# The interface between a nanobody and the toxin RelE

The starting design is a nanobody (VHH) that lays its three complementarity-determining regions (CDRs) against the bacterial addiction module toxin RelE. None of these binders has been made or tested, so structures and binding effects alike are predictions.

Target sequence: MIPKPNFTLIFAPEIIAHLRAIDKKYHNLIRETIAEQLSYTPLEITRNRKPMEQPAPFSATWELRFGSQNCFRVFYEVNTVEQTVLILAIGVKDREILLIGGEEVEL

Starting nanobody: EVQLVESGGGLVQAGGSLRLSCAASGFTFSFSAMGWYRQAPGKQRVVVASIRPANITNYANSVKGRFTISRDNAKNTVYLQMNSLKPEDTAVYYCARAPRFRPKGGISWGQGTQVTVSS

Predicted starting complex, target first:
């Protein structure tokens, strides 16, 4: 039995395109990891979750890292007033290159 | 196609207030970071305020406590409330969309609205 989540996950429409650029065999892992890691304590720093470097740490976008050699990235922001997690992007780290939707991006 | 249309600029005396609005279309507004930038004559365009999808805001030190950025996702509009205006706030103010995760190619800009603060 799965405990009731503390946060509601809200996915940006662009996530569909981001997932299409990732092999379907990983989609269940990605979906399950997002739910497991982000539904309860999305603001807890762990081996898998930390704030991204930003001008103000308390205002930062967060990064979830997981998968083989920590290759998957999920970028999110938390609205603590509404108890929601906004899932903004899903990407793959290939060596030193971040790909979102199959395109190299800068952070 | 991204469109950003600023309004609300004008001439105001020092100490006065103005509210800028930016109507946005052509992208998923509620999941986009939005900002206000300004450019004084002969100077570079610089950030004034930004607001992220979770309503997290940041301000340049020169405007903290005087300016407030906000957004209305139902109207696809971002606002800048400017209080206690000073002559050094005189500039063209631009609404901007700065998507975090896209190829190099820059920020989407509006055409700008002039703010002039007389002493």
């Amino acid at each position: 039995m799965i405990p009731k989540p503390n946060f509601t996950l809200i996915f940006a429409p662009e996530i569909i395109a981001h997932l299409r650029a990732i092999d379907k065999k990983y989609h269940n892992l990605i979906r399950e990891t997002i739910a497991e890691q982000l539904s309860y304590t999305p603001l807890e720093i762990t081996r898998n979750r930390k704030p991204m470097e930003q001008p103000a740490p308390f205002s930062a976008t967060w990064e979830l890292r997981f998968g083989s050699q920590n290759c998957f990235r999920v970028f999110y922001e938390v609205n603590t007033v509404e108890q929601t997690v906004l899932i903004l992007a899903i990407g793959v780290k290939d060596r030193e290159i971040l790909l979102i939707g199959g395109e190299e991006v800068e952070l | 196609e991204v469109q950003l249309v600023e309004s609300g600029g004008g001439l105001v005396q020092a100490g006065g207030s103005l509210r800028l609005s930016c109507a946005a279309s052509g992208f998923t507004f509620s999941f986009s970071a939005m900002g206000w930038y300004r450019q004084a004559p002969g100077k570079q365009r610089v950030v004034v305020a930004s607001i992220r999808p979770a309503n997290i805001t940041n301000y340049a030190n020169s405007v903290k406590g005087r300016f407030t950025i906000s957004r209305d996702n139902a109207k696809n509009t971002v606002y800048l409330q400017m209080n206690s205006l000073k002559p050094e706030d005189t500039a063209v103010y631009y609404c901007a969309r700065a998507p975090r995760f896209r190829p190099k190619g820059g920020i989407s800009w509006g055409q700008g609205t002039q703010v002039t603060v007389s002493s």

Numbering is sequential along each chain and follows no antibody scheme. In CDR1, Thr28 rests on target Pro13 and hydrogen-bonds to Glu14, while binder Phe31 covers target Ile10, Phe11, Ala12, Pro13 and Leu86. In CDR2, Arg52 forms a salt bridge with target Glu77 and a hydrogen bond to the backbone of target Ser59. In CDR3, Phe101 lies among target Phe75, Ala89, Ile100 and Leu107.

Each variant is built on and compared with the reference, the best design up to that point. Mutations always refer to the binder.

## Contacts across the three loops

Variant 1 combines p.Pro53Ser, p.Ala54Ser and p.Ile56Gly. The original residues touch target Leu88, Asn79 and Ser59, respectively, and the Ala54 backbone hydrogen-bonds to target Glu77. With these mutations, predicted association seems to deteriorate. No reliable pose emerges, but losing proline and gaining glycine may make CDR2 too flexible.

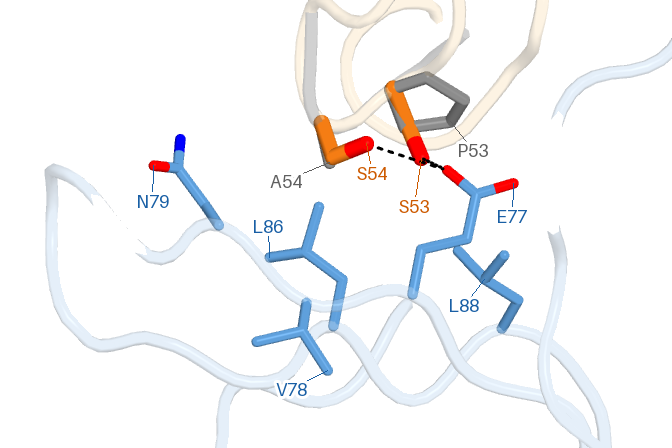
Mutations p.Ala54Ser and p.Pro53Ser near target Glu77, Asn79 and Leu88, with old side chains gray, new ones orange and target residues blue. Throughout, dashed lines are the polar contacts of just the one model drawn; some don't hold up in repeat predictions, and the text doesn't count them.

Variant 2 pairs p.Phe31His, on the patch around target Phe11, with p.Ala54Tyr, beside target Glu77 and Asn79. If both are introduced, the computed verdict for binding is impairment. The binder's placement is uncertain; histidine may be too polar for its patch, or tyrosine too bulky.

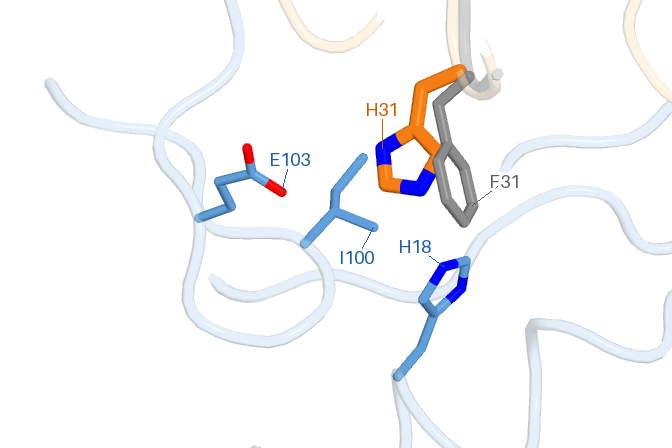
Mutation p.Phe31His with target His18, Ile100 and Glu103, the old binder overlaid on the new pose.

Variant 3 carries p.Arg100Tyr and p.Lys104Asn. The arginine only grazes target Thr61 and Glu106, and the lysine has no steady partner. This binder is predicted to stick less well than the reference. It has no dependable pose, and the sparse original contacts do not explain the loss.

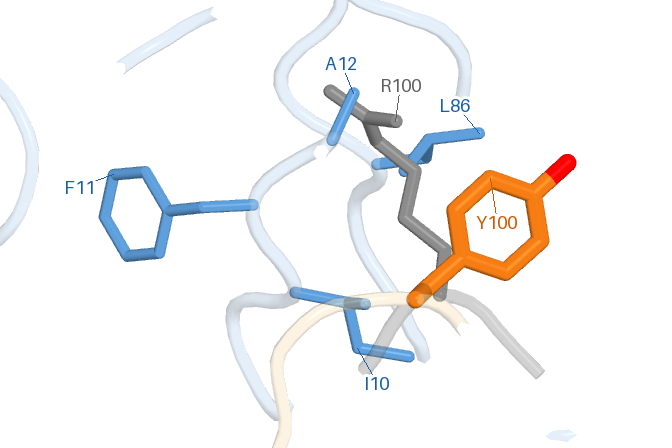
Mutation p.Arg100Tyr with target Ile10, Phe11 and Leu86, the old binder overlaid on the new pose.

Variant 4 introduces p.Phe31Tyr, against target Ile10 through Pro13, and p.Ile56Tyr, against target Ser59. As modelled, the pair likely disfavors complex formation. The new contacts are unresolved, though burying a hydroxyl at position 31 or fitting a ring at 56 could be costly.

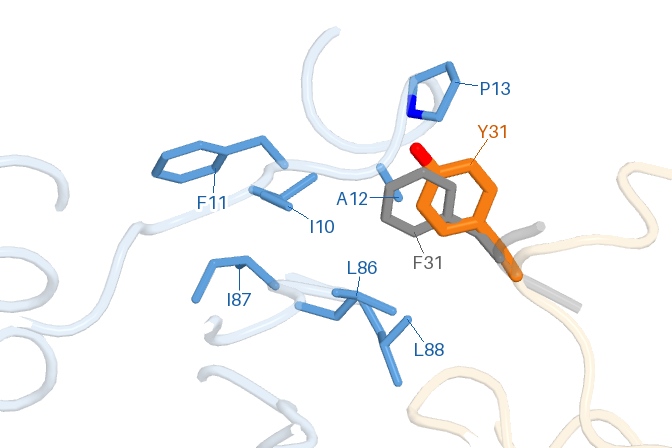
Mutation p.Phe31Tyr beside target Ile10 through Pro13 and Leu86 through Leu88.

## Around target Glu77 and Leu88

Variant 5 joins p.Arg52Lys to p.Arg102Ala. Binder Arg52 engages target Ser59 and Glu77, whereas Arg102 merely brushes target Glu106. It would seem that the pair leaves predicted affinity higher, and this variant becomes the reference.

Lys52 keeps the bond to the target Ser59 backbone and still touches Glu77, but its salt bridge moves to target Glu53, which also pairs with binder Arg100. Binder Pro53 gains contact with target Glu77, and Phe101 with target Leu88. These additions may explain the gain, although neither mutation can be credited alone.

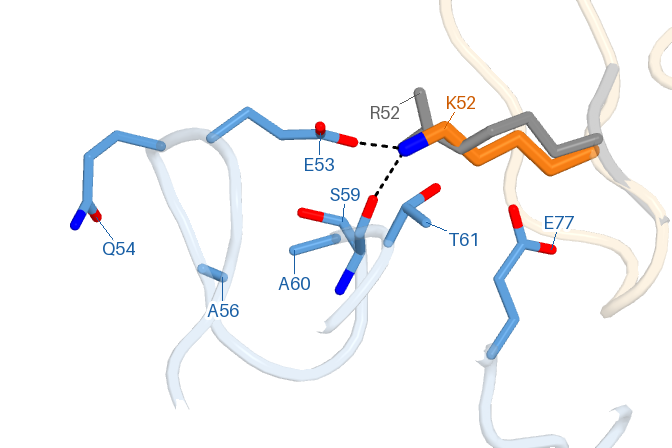
Mutation p.Arg52Lys among target Glu53, Ser59 and Glu77.

Variant 6 applies p.Lys52Arg and p.Arg100Leu to the residues paired with target Glu53, of which Arg100 also hydrogen-bonds to target Thr61. With these mutations, modelled association seems to hold, and the reference is unchanged.

In a shifted pose, Arg52 bridges to target Glu77 and bonds to target Thr61 and the Phe58 backbone, while Leu100 meets target Thr61 and Leu88. Binder Ile56, Phe101 and Pro103 each lose some packing, so gains and losses plausibly cancel.

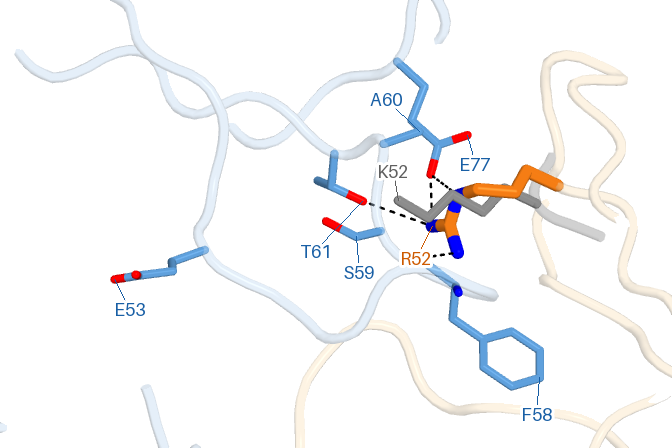
Mutation p.Lys52Arg among target Glu53, Phe58, Thr61 and Glu77.

Variant 7 comprises p.Pro53Val, p.Ala54Asp and p.Phe101Asn. The proline and alanine both lean on target Glu77, and the phenylalanine sits in a largely nonpolar pocket that includes target Phe75, Leu88 and Ile100. If all three are introduced, the expected result is severe impairment of binding. No trustworthy pose remains. Aspartate may be repelled by Glu77, and a small polar asparagine would probably fill the pocket poorly.

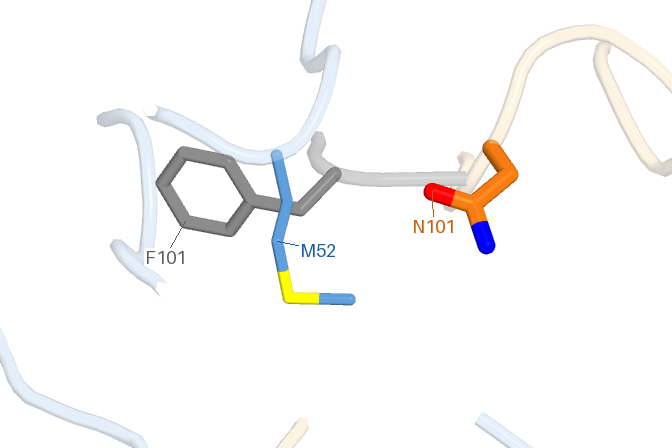
Mutation p.Phe101Asn with target Met52, the old binder overlaid on the new pose.

## CDR3, CDR2 and the helix at target Pro57

Variant 8 contains p.Ala98Leu, p.Arg100Leu and p.Pro103Arg. Ala98 has no stable contact, Arg100 engages target Glu53 and Thr61, and Pro103 rests on target Glu103 and Val105. The binder bearing these mutations is predicted to stick far better than the reference, which it replaces.

The pose shifts, setting Leu98 on target Pro57, Leu100 on target Leu88 and binder Pro99 on target Phe58, while Arg103 only skims target Glu106. Binder Lys52 switches its salt bridge from target Glu53 to Glu77. A broader hydrophobic contact is the likely benefit. Since p.Arg100Leu brings no net gain in variant 6, its companions here probably matter.

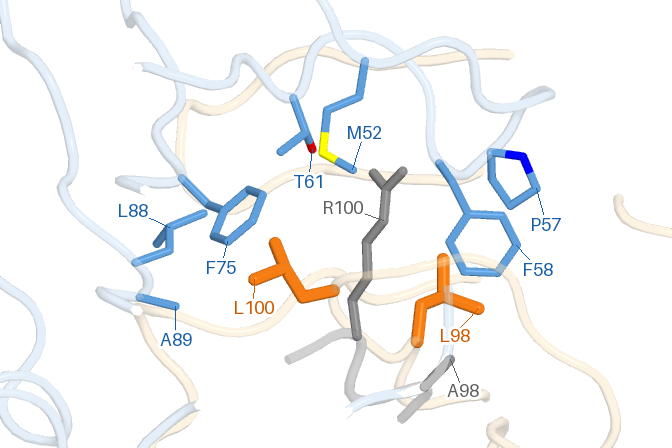
Mutations p.Arg100Leu and p.Ala98Leu near target Pro57, Phe58, Phe75 and Leu88.

Variant 9 couples p.Asn55Glu with p.Phe101Met. Asn55 scarcely reaches target Asn79, whereas Phe101 now contacts target Met52, Phe75, Ile100, Val105 and Leu107. The pair likely disfavors complex formation, by a large computed margin. Glu55 finds no steady partner, and Met101 fails to reach target Ile100 and Leu107. Binder Leu98 also leaves target Pro57, and Ala102 loses a backbone hydrogen bond with target Gln54. The ring may therefore brace CDR3, although the added negative charge could also contribute to the loss.

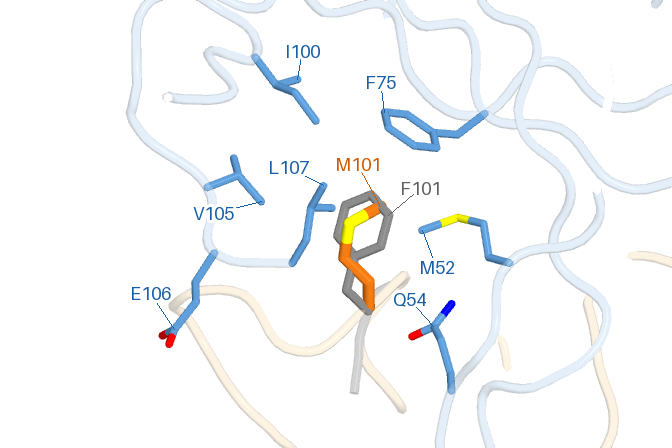
Mutation p.Phe101Met among target Met52, Phe75, Ile100, Val105 and Leu107.

Variant 10 combines p.Lys52Arg with p.Asn55Tyr. The lysine bonds to target Thr61, Glu77 and the backbone of Phe58 and Ser59, and the asparagine lies at the fringe of target Asn79. These mutations would seem to leave computed affinity higher, and both are carried forward.

Arg52 keeps the links to target Ser59, Thr61 and Glu77, bonds to the target Pro57 backbone and lies against Phe58. Tyr55 remains peripheral, and binder Ala54 loses its backbone bond to target Glu77. Arginine's flat, charged group may suit this pose by combining hydrogen bonds with packing, but its effect is not isolated.

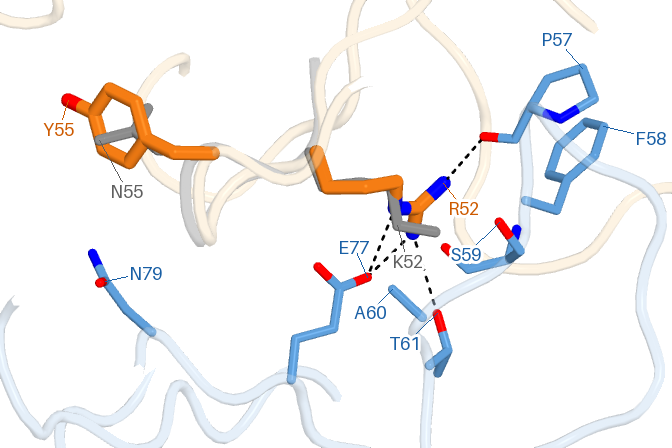
Mutations p.Lys52Arg and p.Asn55Tyr near target Pro57, Phe58, Glu77 and Asn79.

## The aromatic contacts of CDR1 and CDR3

Variant 11 introduces p.Phe31Tyr and p.Phe101Arg. Phe31 now covers target Ile10 through Pro13 and Leu88, and Phe101 occupies the pocket at target Phe75. With both replaced, predicted association seems to deteriorate sharply. The complex cannot be placed with confidence, perhaps because a hydroxyl and a charge are expensive to bury against nonpolar surfaces.

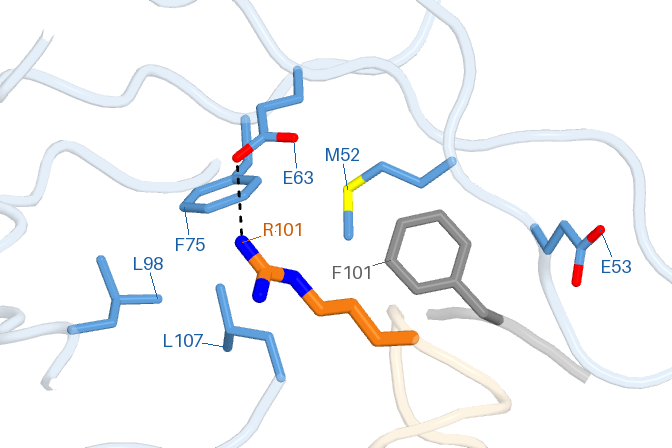
Mutation p.Phe101Arg with target Met52, Glu53, Glu63 and Phe75, the old binder overlaid on the new pose.

Variant 12 alters the same two contacts through p.Phe31Arg and p.Phe101Leu. If these are introduced, the modelled verdict is a large impairment of binding. No pose is well supported. Leucine preserves hydrophobicity without the ring's shape, but the charge at position 31 could equally account for the loss.

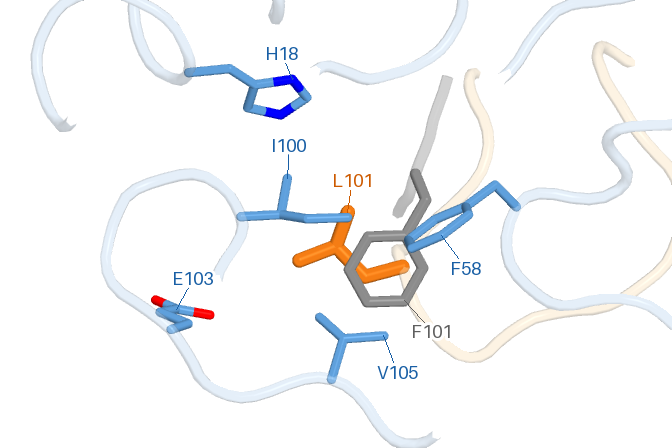
Mutation p.Phe101Leu with target Phe58, Ile100 and Val105, the old binder overlaid on the new pose.

## The central interface and its rim

Variant 13 carries p.Arg52Leu and p.Ala102Glu. Arg52 ties target Glu77 to the segment from Pro57 to Thr61, while Ala102 touches target Phe58 and makes a backbone hydrogen bond with target Gln54. This binder is expected to stick far worse than the reference. Its geometry is uncertain, but leucine cannot supply arginine's polar bonds, and glutamate may sit badly beside an aromatic ring.

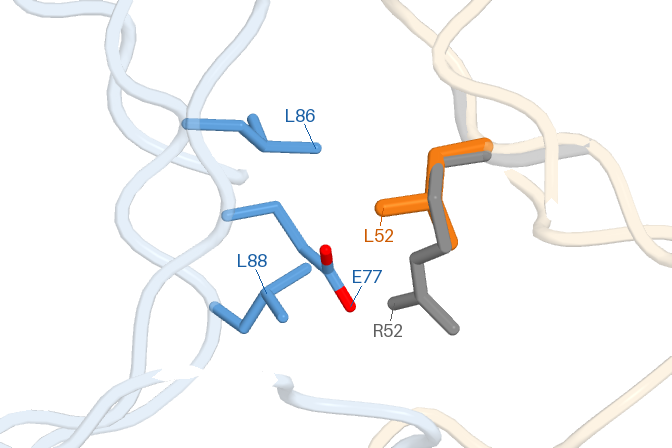
Mutation p.Arg52Leu with target Glu77, Leu86 and Leu88, the old binder overlaid on the new pose.

Variant 14 pairs p.Ser30Trp, at a position without lasting contact, with p.Leu100Tyr, against target Phe75 and Leu88. Together they are predicted to strongly disfavor complex formation. Without a reliable pose, crowding is only a conjecture, though tyrosine at position 100 also accompanies the loss in variant 3.

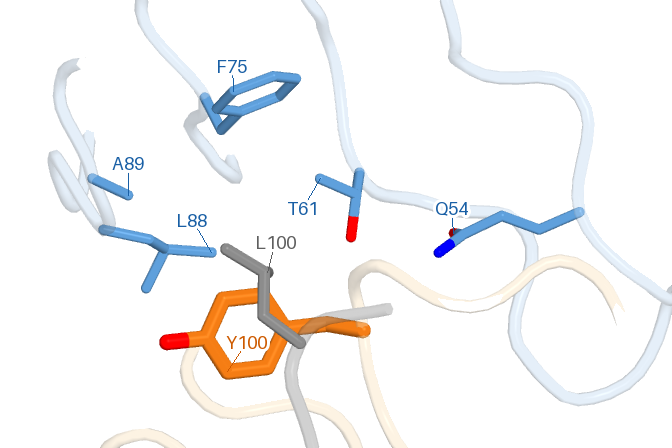
Mutation p.Leu100Tyr beside target Thr61, Phe75 and Leu88.

Variant 15 joins p.Ala54Thr to p.Pro99Arg. The alanine touches target Glu77 and Asn79, and the proline lies on target Phe58. It would seem that the pair leaves predicted affinity much lower. Thr54 adds a hydrogen bond to target Glu77 and reaches target Val78 and Leu86, yet Arg99 hardly meets Phe58. Binder Arg52 loses its hold on target Phe58 and Ser59, and framework Val47 leaves target Pro57. Loosening around this helix probably outweighs the threonine's new contacts.

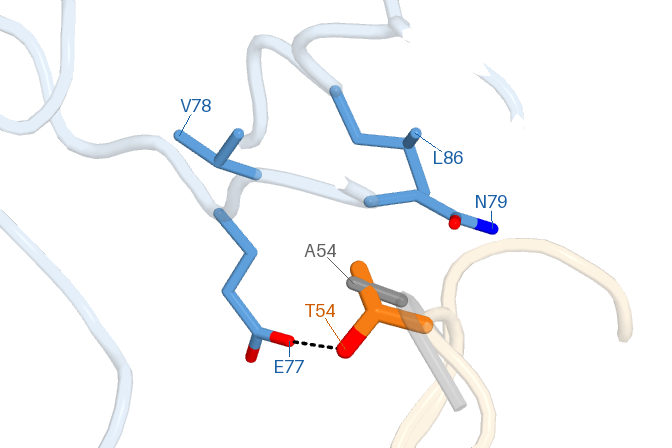
Mutation p.Ala54Thr beside target Glu77, Val78, Asn79 and Leu86.

Variant 16 comprises p.Phe31His, p.Ser50Asn and p.Leu100Asp. The original residues contact, respectively, the patch around target Phe11, target Pro57, and target Phe75 and Leu88. With these mutations, computed association seems to deteriorate greatly. No convincing pose results. Aspartate on a hydrophobic surface is a plausible cause, though inseparable from the other changes.

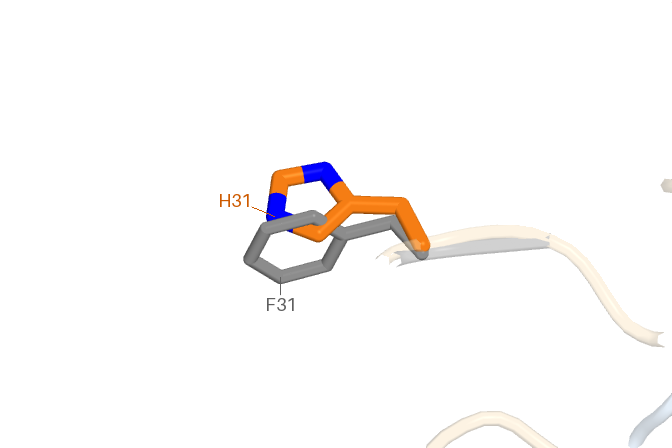
Mutation p.Phe31His, the old binder overlaid on the new pose, with no target residue near enough to draw.

## The interface as a whole

The best design overall is variant 10, which has a confidently modelled interface and is predicted to bind far better than the start. It carries p.Asn55Tyr, p.Ala98Leu, p.Arg100Leu, p.Arg102Ala and p.Pro103Arg, with position 52 returned to arginine.

Final nanobody: EVQLVESGGGLVQAGGSLRLSCAASGFTFSFSAMGWYRQAPGKQRVVVASIRPAYITNYANSVKGRFTISRDNAKNTVYLQMNSLKPEDTAVYYCARLPLFARKGGISWGQGTQVTVSS

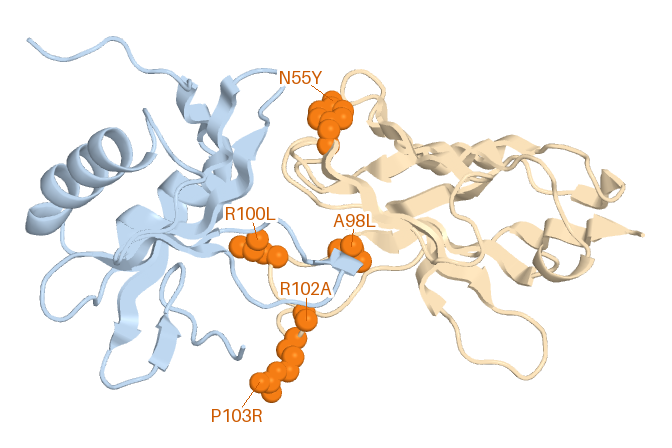
The final complex, with RelE pale blue, the binder pale orange and side chains that differ from the start as orange spheres.

The predictions favor hydrophobic contacts arranged around a positive charge at binder position 52. Lysine or arginine can serve there, with arginine in the best design linking target Glu77, Thr61 and nearby backbone. Phenylalanine is favored at position 31, over target Ile10 through Pro13, and at 101, in the pocket at target Phe75. Leu98 and Pro99 cover target Pro57 and Phe58, Leu100 covers target Phe75 and Leu88, and small alanines fit at 54 and 102. At the edge, Arg103 packs against target Leu107 and bonds to its backbone.

The same predictions argue against replacing either phenylalanine, removing the charge at 52, placing tyrosine or aspartate at 100, or giving up contact with the helix at target Pro57. Every variant that adds an acidic side chain is also predicted to bind far worse. Because the mutations always come in groups, each of these preferences remains an inference from combinations.